# Designing a nanobody against a DUF2824 family protein

The target is a DUF2824 family protein from Enterobacteriaceae.

Target sequence: GLAVWRSILTNTTVQCVTTVAARKFRRGQIYCAMIGLKRVGTIKKYFKGVDDVTFYSATREELIEFLNHGR

Starting nanobody, numbered sequentially along the chain: QVQLQESGGGLVQAGGSLRLSCAASGTDDPFDVMGWYRQAPGKERELVAGIDTDGDTMYADSVKSRFTISRDNAKNTVYLQMNSLKPEDTAVYYCAAAYTSPGGGNYWGQGTQVTVSS

A model of the two together, with the target as the first chain:
């Protein structure tokens, strides 16, 4: 969650964070959205044509802005 | 301009219940996701619960089965029913909402205090 974002921003010069969640994994999709990530793309039928995969991403600047709200 | 306003916080004894509400203004489009964070003094803000437009939910393990999130898409409003409250639930609770498209906004309320006495 937010502690991970703070650690990344403090301990690295990473400029972008990207992760993926299967479309049918709704809890994961909601989690990604709630922690400040945005949907940047979808690969249709990624796993044997059964489920789509959604890519989530945020820039370092977007994460900084997101974390500053909670202060 | 989008604004989120929480209500329903207060003082309650352990084992009691509270219902939080958060109403959005400044937009007619349902948020892709709405939810609740909380922050206790000296701690990091933590995600409590989230809900999408289809009604799918997620909860932090610490509140699972005790808290229920719901939303009214037509009113762009999210609710958090908090049952079996514990002193550890004492925090400022923040409403949060987002549009998940690239460039979509993240929005926050000002917070409402929940205090659970032993």
């Amino acid at each position: 969650g937010l502690a991970v974002w703070r650690s990344i921003l403090t301990n690295t010069t990473v400029q972008c964070v990207t992760t993926v969640a299967a479309r049918k994994f709704r809890r994961g999709q909601i989690y990604c959205a709630m922690i400040g990530l945005k949907r940047v793309g979808t690969i249709k039928k990624y796993f044997k044509g059964v489920d789509d995969v959604t890519f989530y991403s945020a820039t370092r600047e977007e994460l900084i802005e997101f974390l500053n709200h909670g202060r | 301009q989008v604004q989120l306003q929480e209500s329903g916080g207060g003082l309650v004894q352990a084992g009691g219940s509270l219902r939080l509400s958060c109403a959005a203004s400044g937009t007619d489009d349902p948020f892709d996701v709405m939810g609740w964070y909380r922050q206790a003094p000296g701690k990091e803000r933590e995600l409590v619960a989230g809900i999408d437009t289809d009604g799918d939910t997620m909860y932090a393990d610490s509140v699972k089965s005790r808290f229920t999130i719901s939303r009214d898409n037509a009113k762009n409003t999210v609710y958090l029913q908090m049952n079996s409250l514990k002193p550890e639930d004492t925090a400022v609770y923040y409403c949060a909402a987002a549009y998940t498209s690239p460039g979509g906004g993240n929005y926050w309320g000002q917070g409402t205090q929940v205090t659970v006495s032993s």

All structures and binding outcomes here are computational predictions, and none comes from an experiment.

## 1. Pro102→Gln

Pro102→Gln, in the nanobody's CDR3, leaves the score essentially unchanged. The proline rests against target Arg39, whereas glutamine only grazes Leu37 and Lys38. Nearby, the loop trades backbone hydrogen bonds with target Lys38 for bonds to the main chain of Gly36 and Met34, which may even things out. The starting design remains the reference, the best so far.

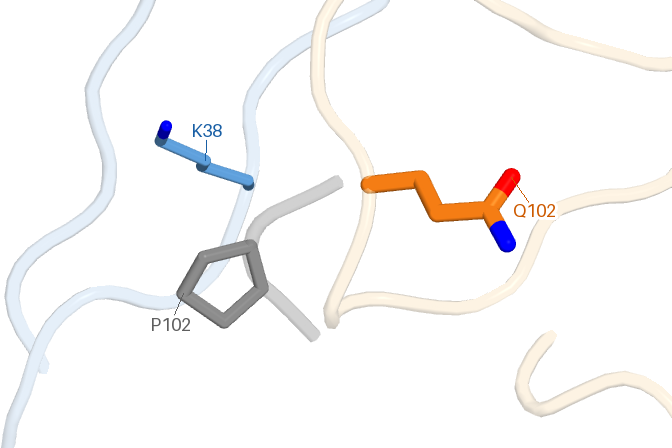
Pro102→Gln near Lys38, with the old binder laid onto the new pose, the old side chain gray, the new one orange and target residues blue. Only one of the repeated predictions is pictured each time, with dashes for its possible hydrogen bonds; the text counts only contacts that most of the models share.

## 2. Ile51→Phe

Ile51→Phe, in CDR2, is strongly disfavored by the calculation. The isoleucine makes only glancing contact with target Ile30, and with phenylalanine the complex cannot be placed reliably, so there are no new contacts to interpret. The ring may disturb the nanobody's own packing beneath the loop, but that is conjecture.

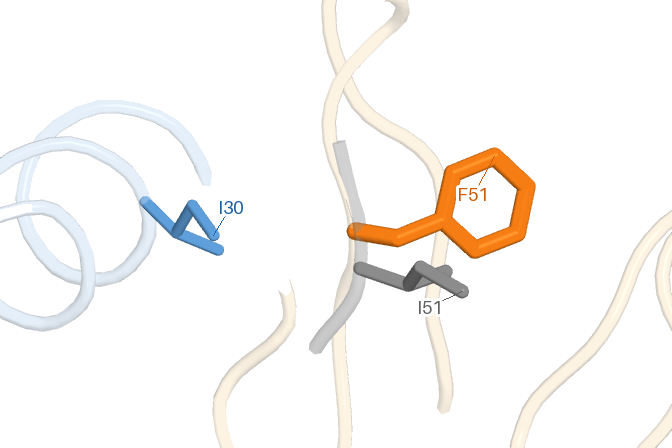
Ile51→Phe beside target Ile30.

## 3. Ala98→Met

Ala98→Met, in CDR3, is predicted to bind more tightly. Alanine scarcely reaches target Ala33 and Lys38, while methionine lies against the helical residues Ala33, Met34 and Phe66. A flexible, nonpolar side chain plausibly fills space that the methyl group leaves open.

The binder's Leu47 also gains contact with target Leu2 and Ile35, and its Met58 with Met34, although a few neighboring contacts lapse, including Gly105's backbone bond to Lys38. This candidate becomes the reference.

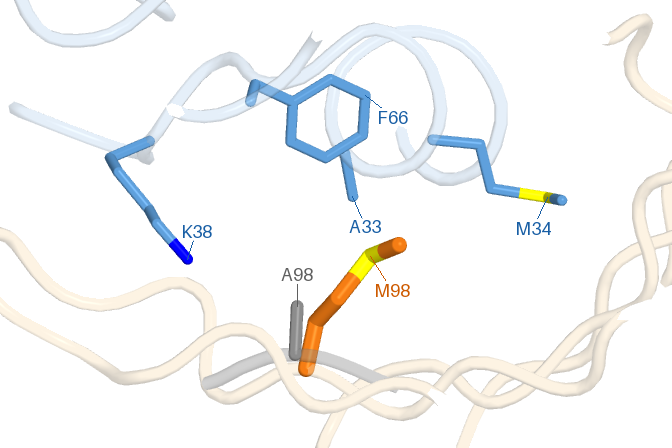
Ala98→Met among target Ala33, Met34, Lys38 and Phe66.

## 4. Asp56→Val

The predicted effect of Asp56→Val, in CDR2, is neutral. Aspartate forms a salt bridge with Arg26 on a target helix. Valine gives that up but still touches the arginine and also reaches Ile30, so either charge pairing or nonpolar contact seems acceptable here. The reference keeps Asp56.

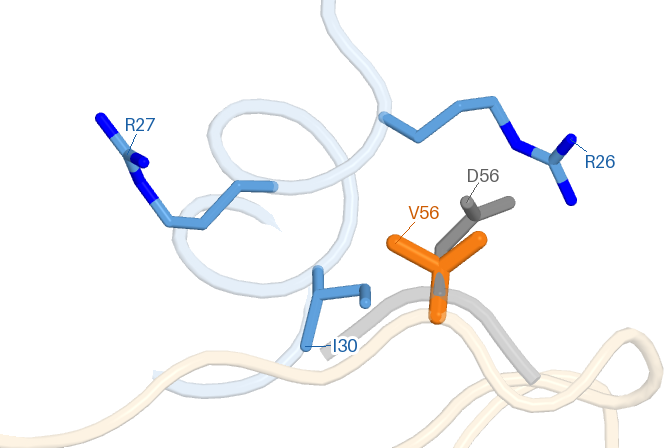
Asp56→Val with target Arg26, Arg27 and Ile30.

## 5. Asp52→Asn

Asp52→Asn, also in CDR2, scores level with the reference and is not adopted. The amide preserves aspartate's shape and its contact with target Ile30, but loses the salt bridge to Arg26. That bridge appears dispensable, perhaps because the binder's Asp56 is still available to the same arginine.

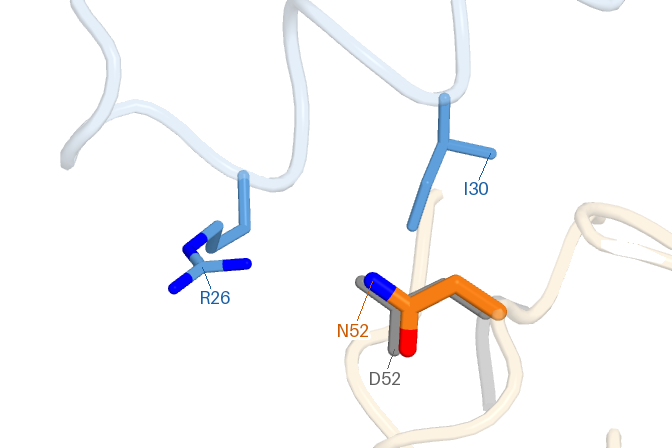
Asp52→Asn next to target Arg26 and Ile30.

## 6. Asn106→Tyr

Asn106→Tyr, in CDR3, is neither favored nor disfavored. Asparagine hydrogen-bonds to target Lys38 and touches Phe66. Tyrosine lies along Gly36, Lys38 and Phe66 and bonds to the backbone of Ala33 and Leu37. Meanwhile Phe66 exchanges the binder's Met98 for its Tyr37 as a partner. The richer set of contacts brings no net gain, and Asn106 stays.

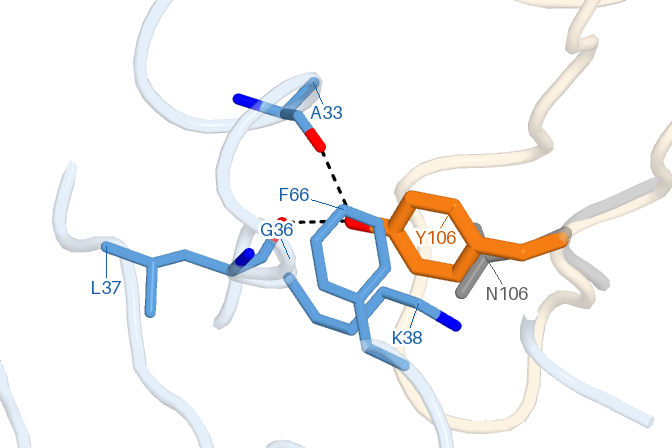
Asn106→Tyr among target Ala33, Gly36, Leu37, Lys38 and Phe66.

## 7. Ser101→His

Ser101→His, in CDR3, makes no appreciable difference to the score. Both serine and histidine only brush target Lys38 and Arg39, so the imidazole finds no real partner. The reference stands.

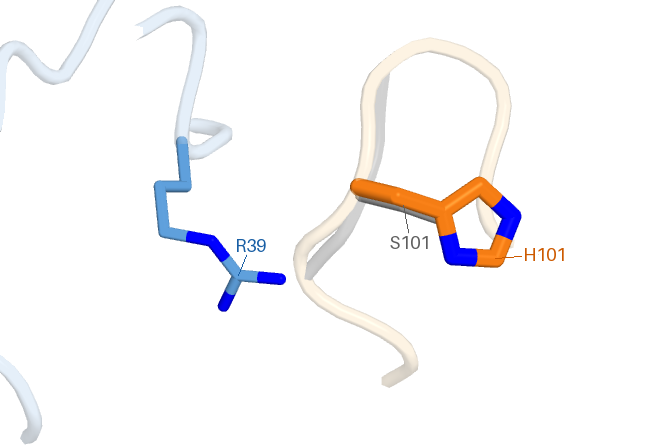
Ser101→His near target Arg39.

## 8. Asn106→Gln

With Asn106→Gln, predicted binding is about the same, and the reference is retained. The longer amide keeps the contact with target Phe66 but loses the hydrogen bond to Lys38. The binder's Met98 comes away from Met34 and Phe66, while its Tyr37 picks up Phe66. Asparagine's hydrogen bond therefore seems to matter little.

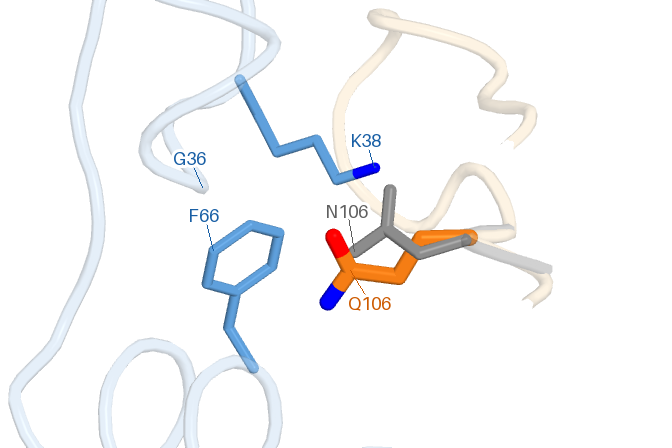
Asn106→Gln with target Gly36, Lys38 and Phe66.

## 9. Asn106→Glu

Asn106→Glu also ties with the reference. Glutamate replaces the hydrogen bond to target Lys38 with a salt bridge and still touches Phe66. The binder's Met98 again loses Met34 and Phe66, which gain contacts with its Val33 and Tyr37, respectively. An exposed ion pair often barely repays the cost of shedding water, which may be why the complementary charge adds nothing.

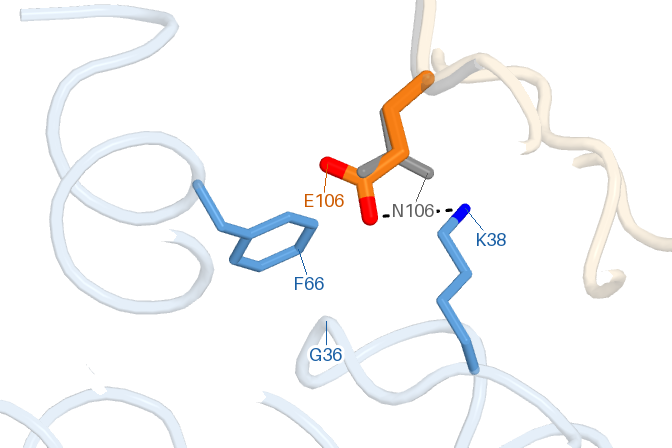
Asn106→Glu beside target Gly36, Lys38 and Phe66.

## 10. Ser101→Ile

The calculation is indifferent to Ser101→Ile, so serine stays. Like serine and histidine, isoleucine only skims target Lys38 and Arg39. With small polar, aromatic and branched nonpolar side chains all equivalent, this position probably lies outside the working interface.

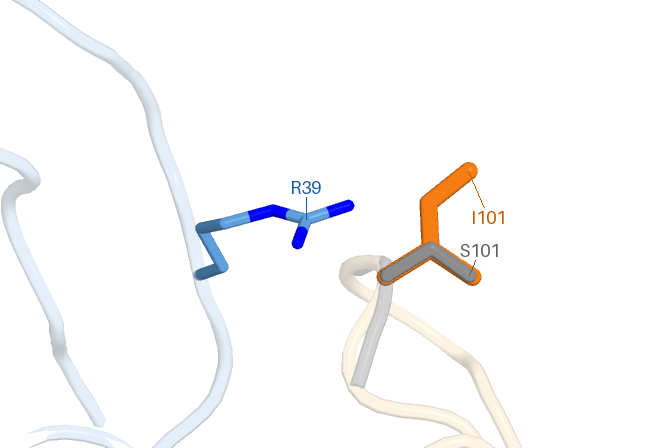
Ser101→Ile near target Arg39.

## 11. Gly50→Tyr

Gly50→Tyr, in CDR2, is far inferior by the score. Glycine sits just within reach of Ile30 and Met34 on the target helix. Tyrosine presses against both, and the nanobody settles in a different position. Despite some new contacts, its Leu47 loses target Tyr31 and Ile35, and its Val33 loses Ala33. The likely reading is that there is no room for a ring where the helix approaches so closely.

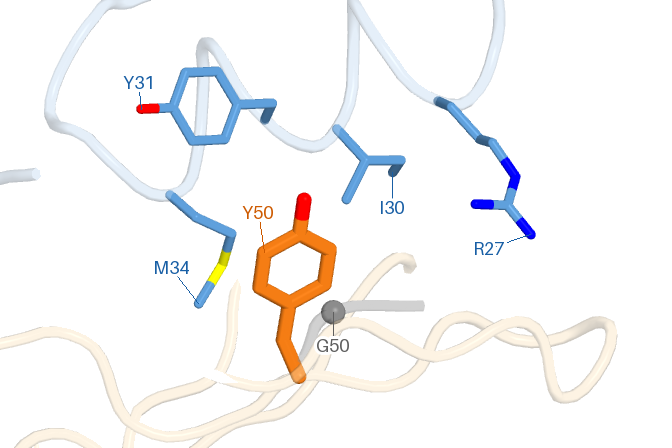
Gly50→Tyr against target Arg27, Ile30, Tyr31 and Met34.

## 12. Asp56→Ser

Asp56→Ser has a negligible predicted effect and is not carried forward. Serine still touches target Arg26 but cannot form the salt bridge, and elsewhere the binder's Arg45 loses a hydrogen bond to His69. Since serine matches the reference without valine's Ile30 contact, neither charge nor nonpolar bulk appears necessary here.

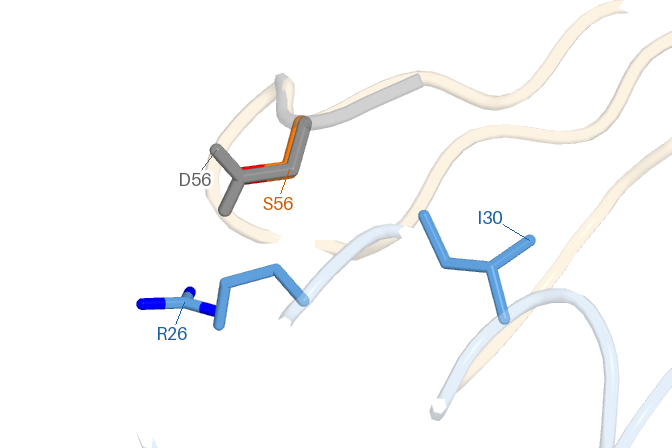
Asp56→Ser with target Arg26 and Ile30.

## 13. Gly50→Ser

Gly50→Ser is predicted to bind much more weakly. Serine makes firmer contact with target Met34 than glycine does, but the binder's Leu47 loses Leu2 and Tyr31, and its Val33 again loses Ala33. A large penalty for both serine and tyrosine suggests that even a small side chain prevents the helix from seating closely. Gly50 stays.

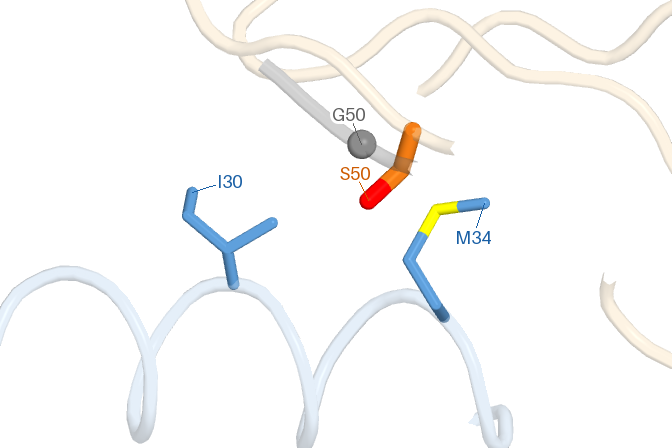
Gly50→Ser against target Ile30 and Met34.

## 14. Thr100→Tyr

Thr100→Tyr, in CDR3, is superior by the score. In the reference, threonine engages the target through a main-chain hydrogen bond with Arg39. Tyrosine keeps that bond and adds side-chain contact with helical Ala33 and the strand residues Arg39 and Tyr56. A broad aromatic face suits both arginine and another ring, which probably explains the gain.

The loop also adjusts: Gly105 replaces Gly104 in bonding to target Lys38, Pro102 trades target Val40 for Lys38, and Met98 releases Phe66. This candidate, carrying Met98 and Tyr100, becomes the reference.

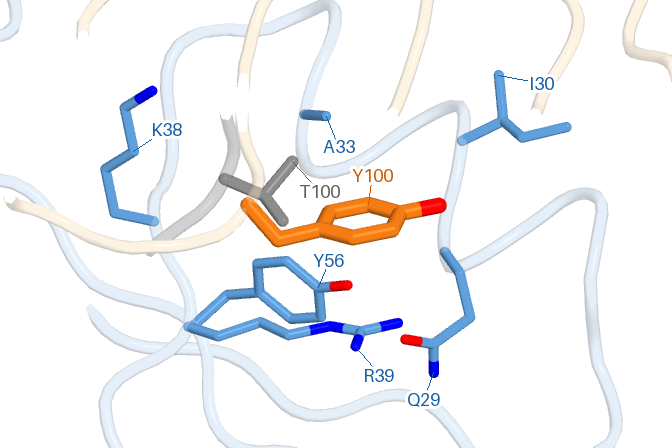
Thr100→Tyr among target Gln29, Ile30, Ala33, Lys38, Arg39 and Tyr56.

## 15. Asn106→Arg

Asn106→Arg scores on a par with the new reference and is not kept. In place of asparagine's bond to target Lys38, arginine bonds to the backbone of Ala33 and Leu37, while touching Gly36 and Phe66. It also brings a positive charge close to Lys38, which may offset those bonds. Every residue tried here touches Phe66, and none is clearly preferred.

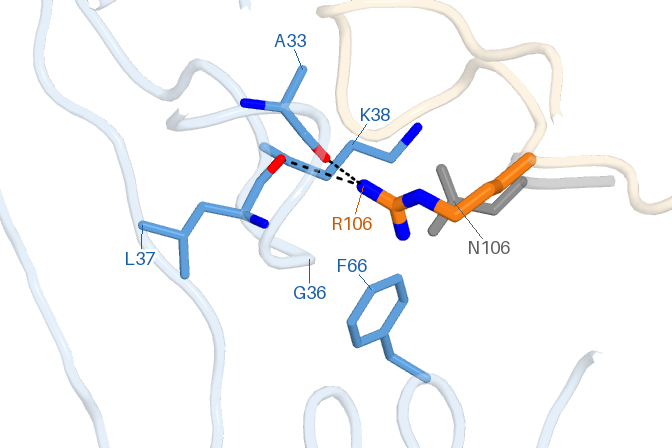
Asn106→Arg among target Ala33, Gly36, Leu37, Lys38 and Phe66.

## 16. Pro30→Ile

The predicted effect of Pro30→Ile, in the nanobody's CDR1, is close to nil. Neither residue makes a persistent contact with the target, so the added nonpolar surface has nothing to meet. Proline stays.

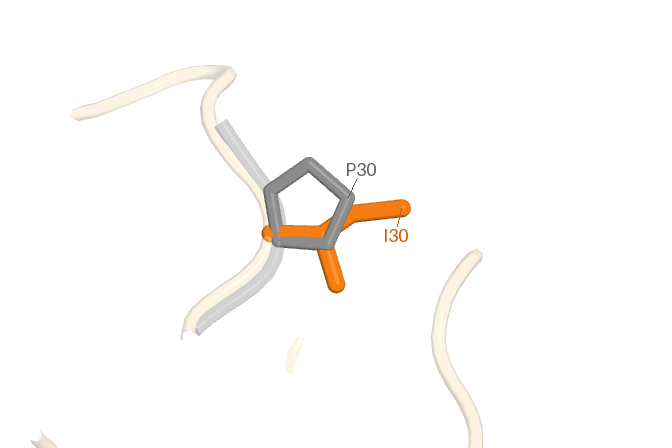
Pro30→Ile, with no target residue close enough to draw.

## 17. Tyr99→Asn

Tyr99→Asn, in CDR3, is comparable to the reference by the score and is not adopted. Both residues hydrogen-bond to target Lys38 through their backbone, which likely explains why the ring can go without cost.

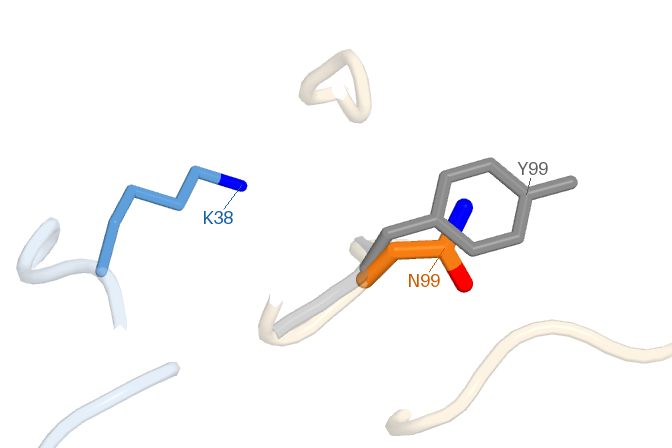
Tyr99→Asn beside target Lys38.

## The final design and what the target asks of a binder

The best design is candidate 14, which combines Ala98→Met and Thr100→Tyr. It is superior to the start by the score, and its modelled interface is of moderate confidence.

Final sequence: QVQLQESGGGLVQAGGSLRLSCAASGTDDPFDVMGWYRQAPGKERELVAGIDTDGDTMYADSVKSRFTISRDNAKNTVYLQMNSLKPEDTAVYYCAAMYYSPGGGNYWGQGTQVTVSS

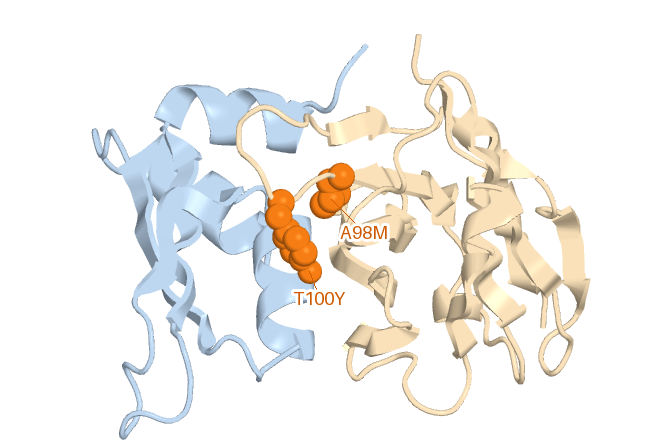
The final complex, with the target pale blue, the binder pale orange and the side chains changed from the start as orange spheres.

The predictions favor close, nonpolar coverage of the target helix bearing Ile30, Tyr31, Ala33 and Met34. The binder's Val33, Tyr37, Leu47, Met58 and Met98 supply it, and a long hydrophobic side chain at 98 does better than a small one. At binder position 100, they favor an aromatic ring reaching target Ala33, Arg39 and Tyr56, while the CDR3 backbone bonds to Lys38 and Arg39. The binder's Trp108 meets target Phe66 and His69, and its Glu44 pairs with Arg6, though neither is tested by an edit.

The polar rim is more forgiving. The binder's Asp52, Asp54 and Asp56 surround target Arg26, yet the charge at either 52 or 56 can be removed singly. Binder positions 30, 99, 101, 102 and 106 tolerate the replacements tried without benefiting from them.

What the predictions most clearly disfavor is added bulk at the start of CDR2: keep glycine at 50, where even serine is costly, and avoid phenylalanine in place of Ile51.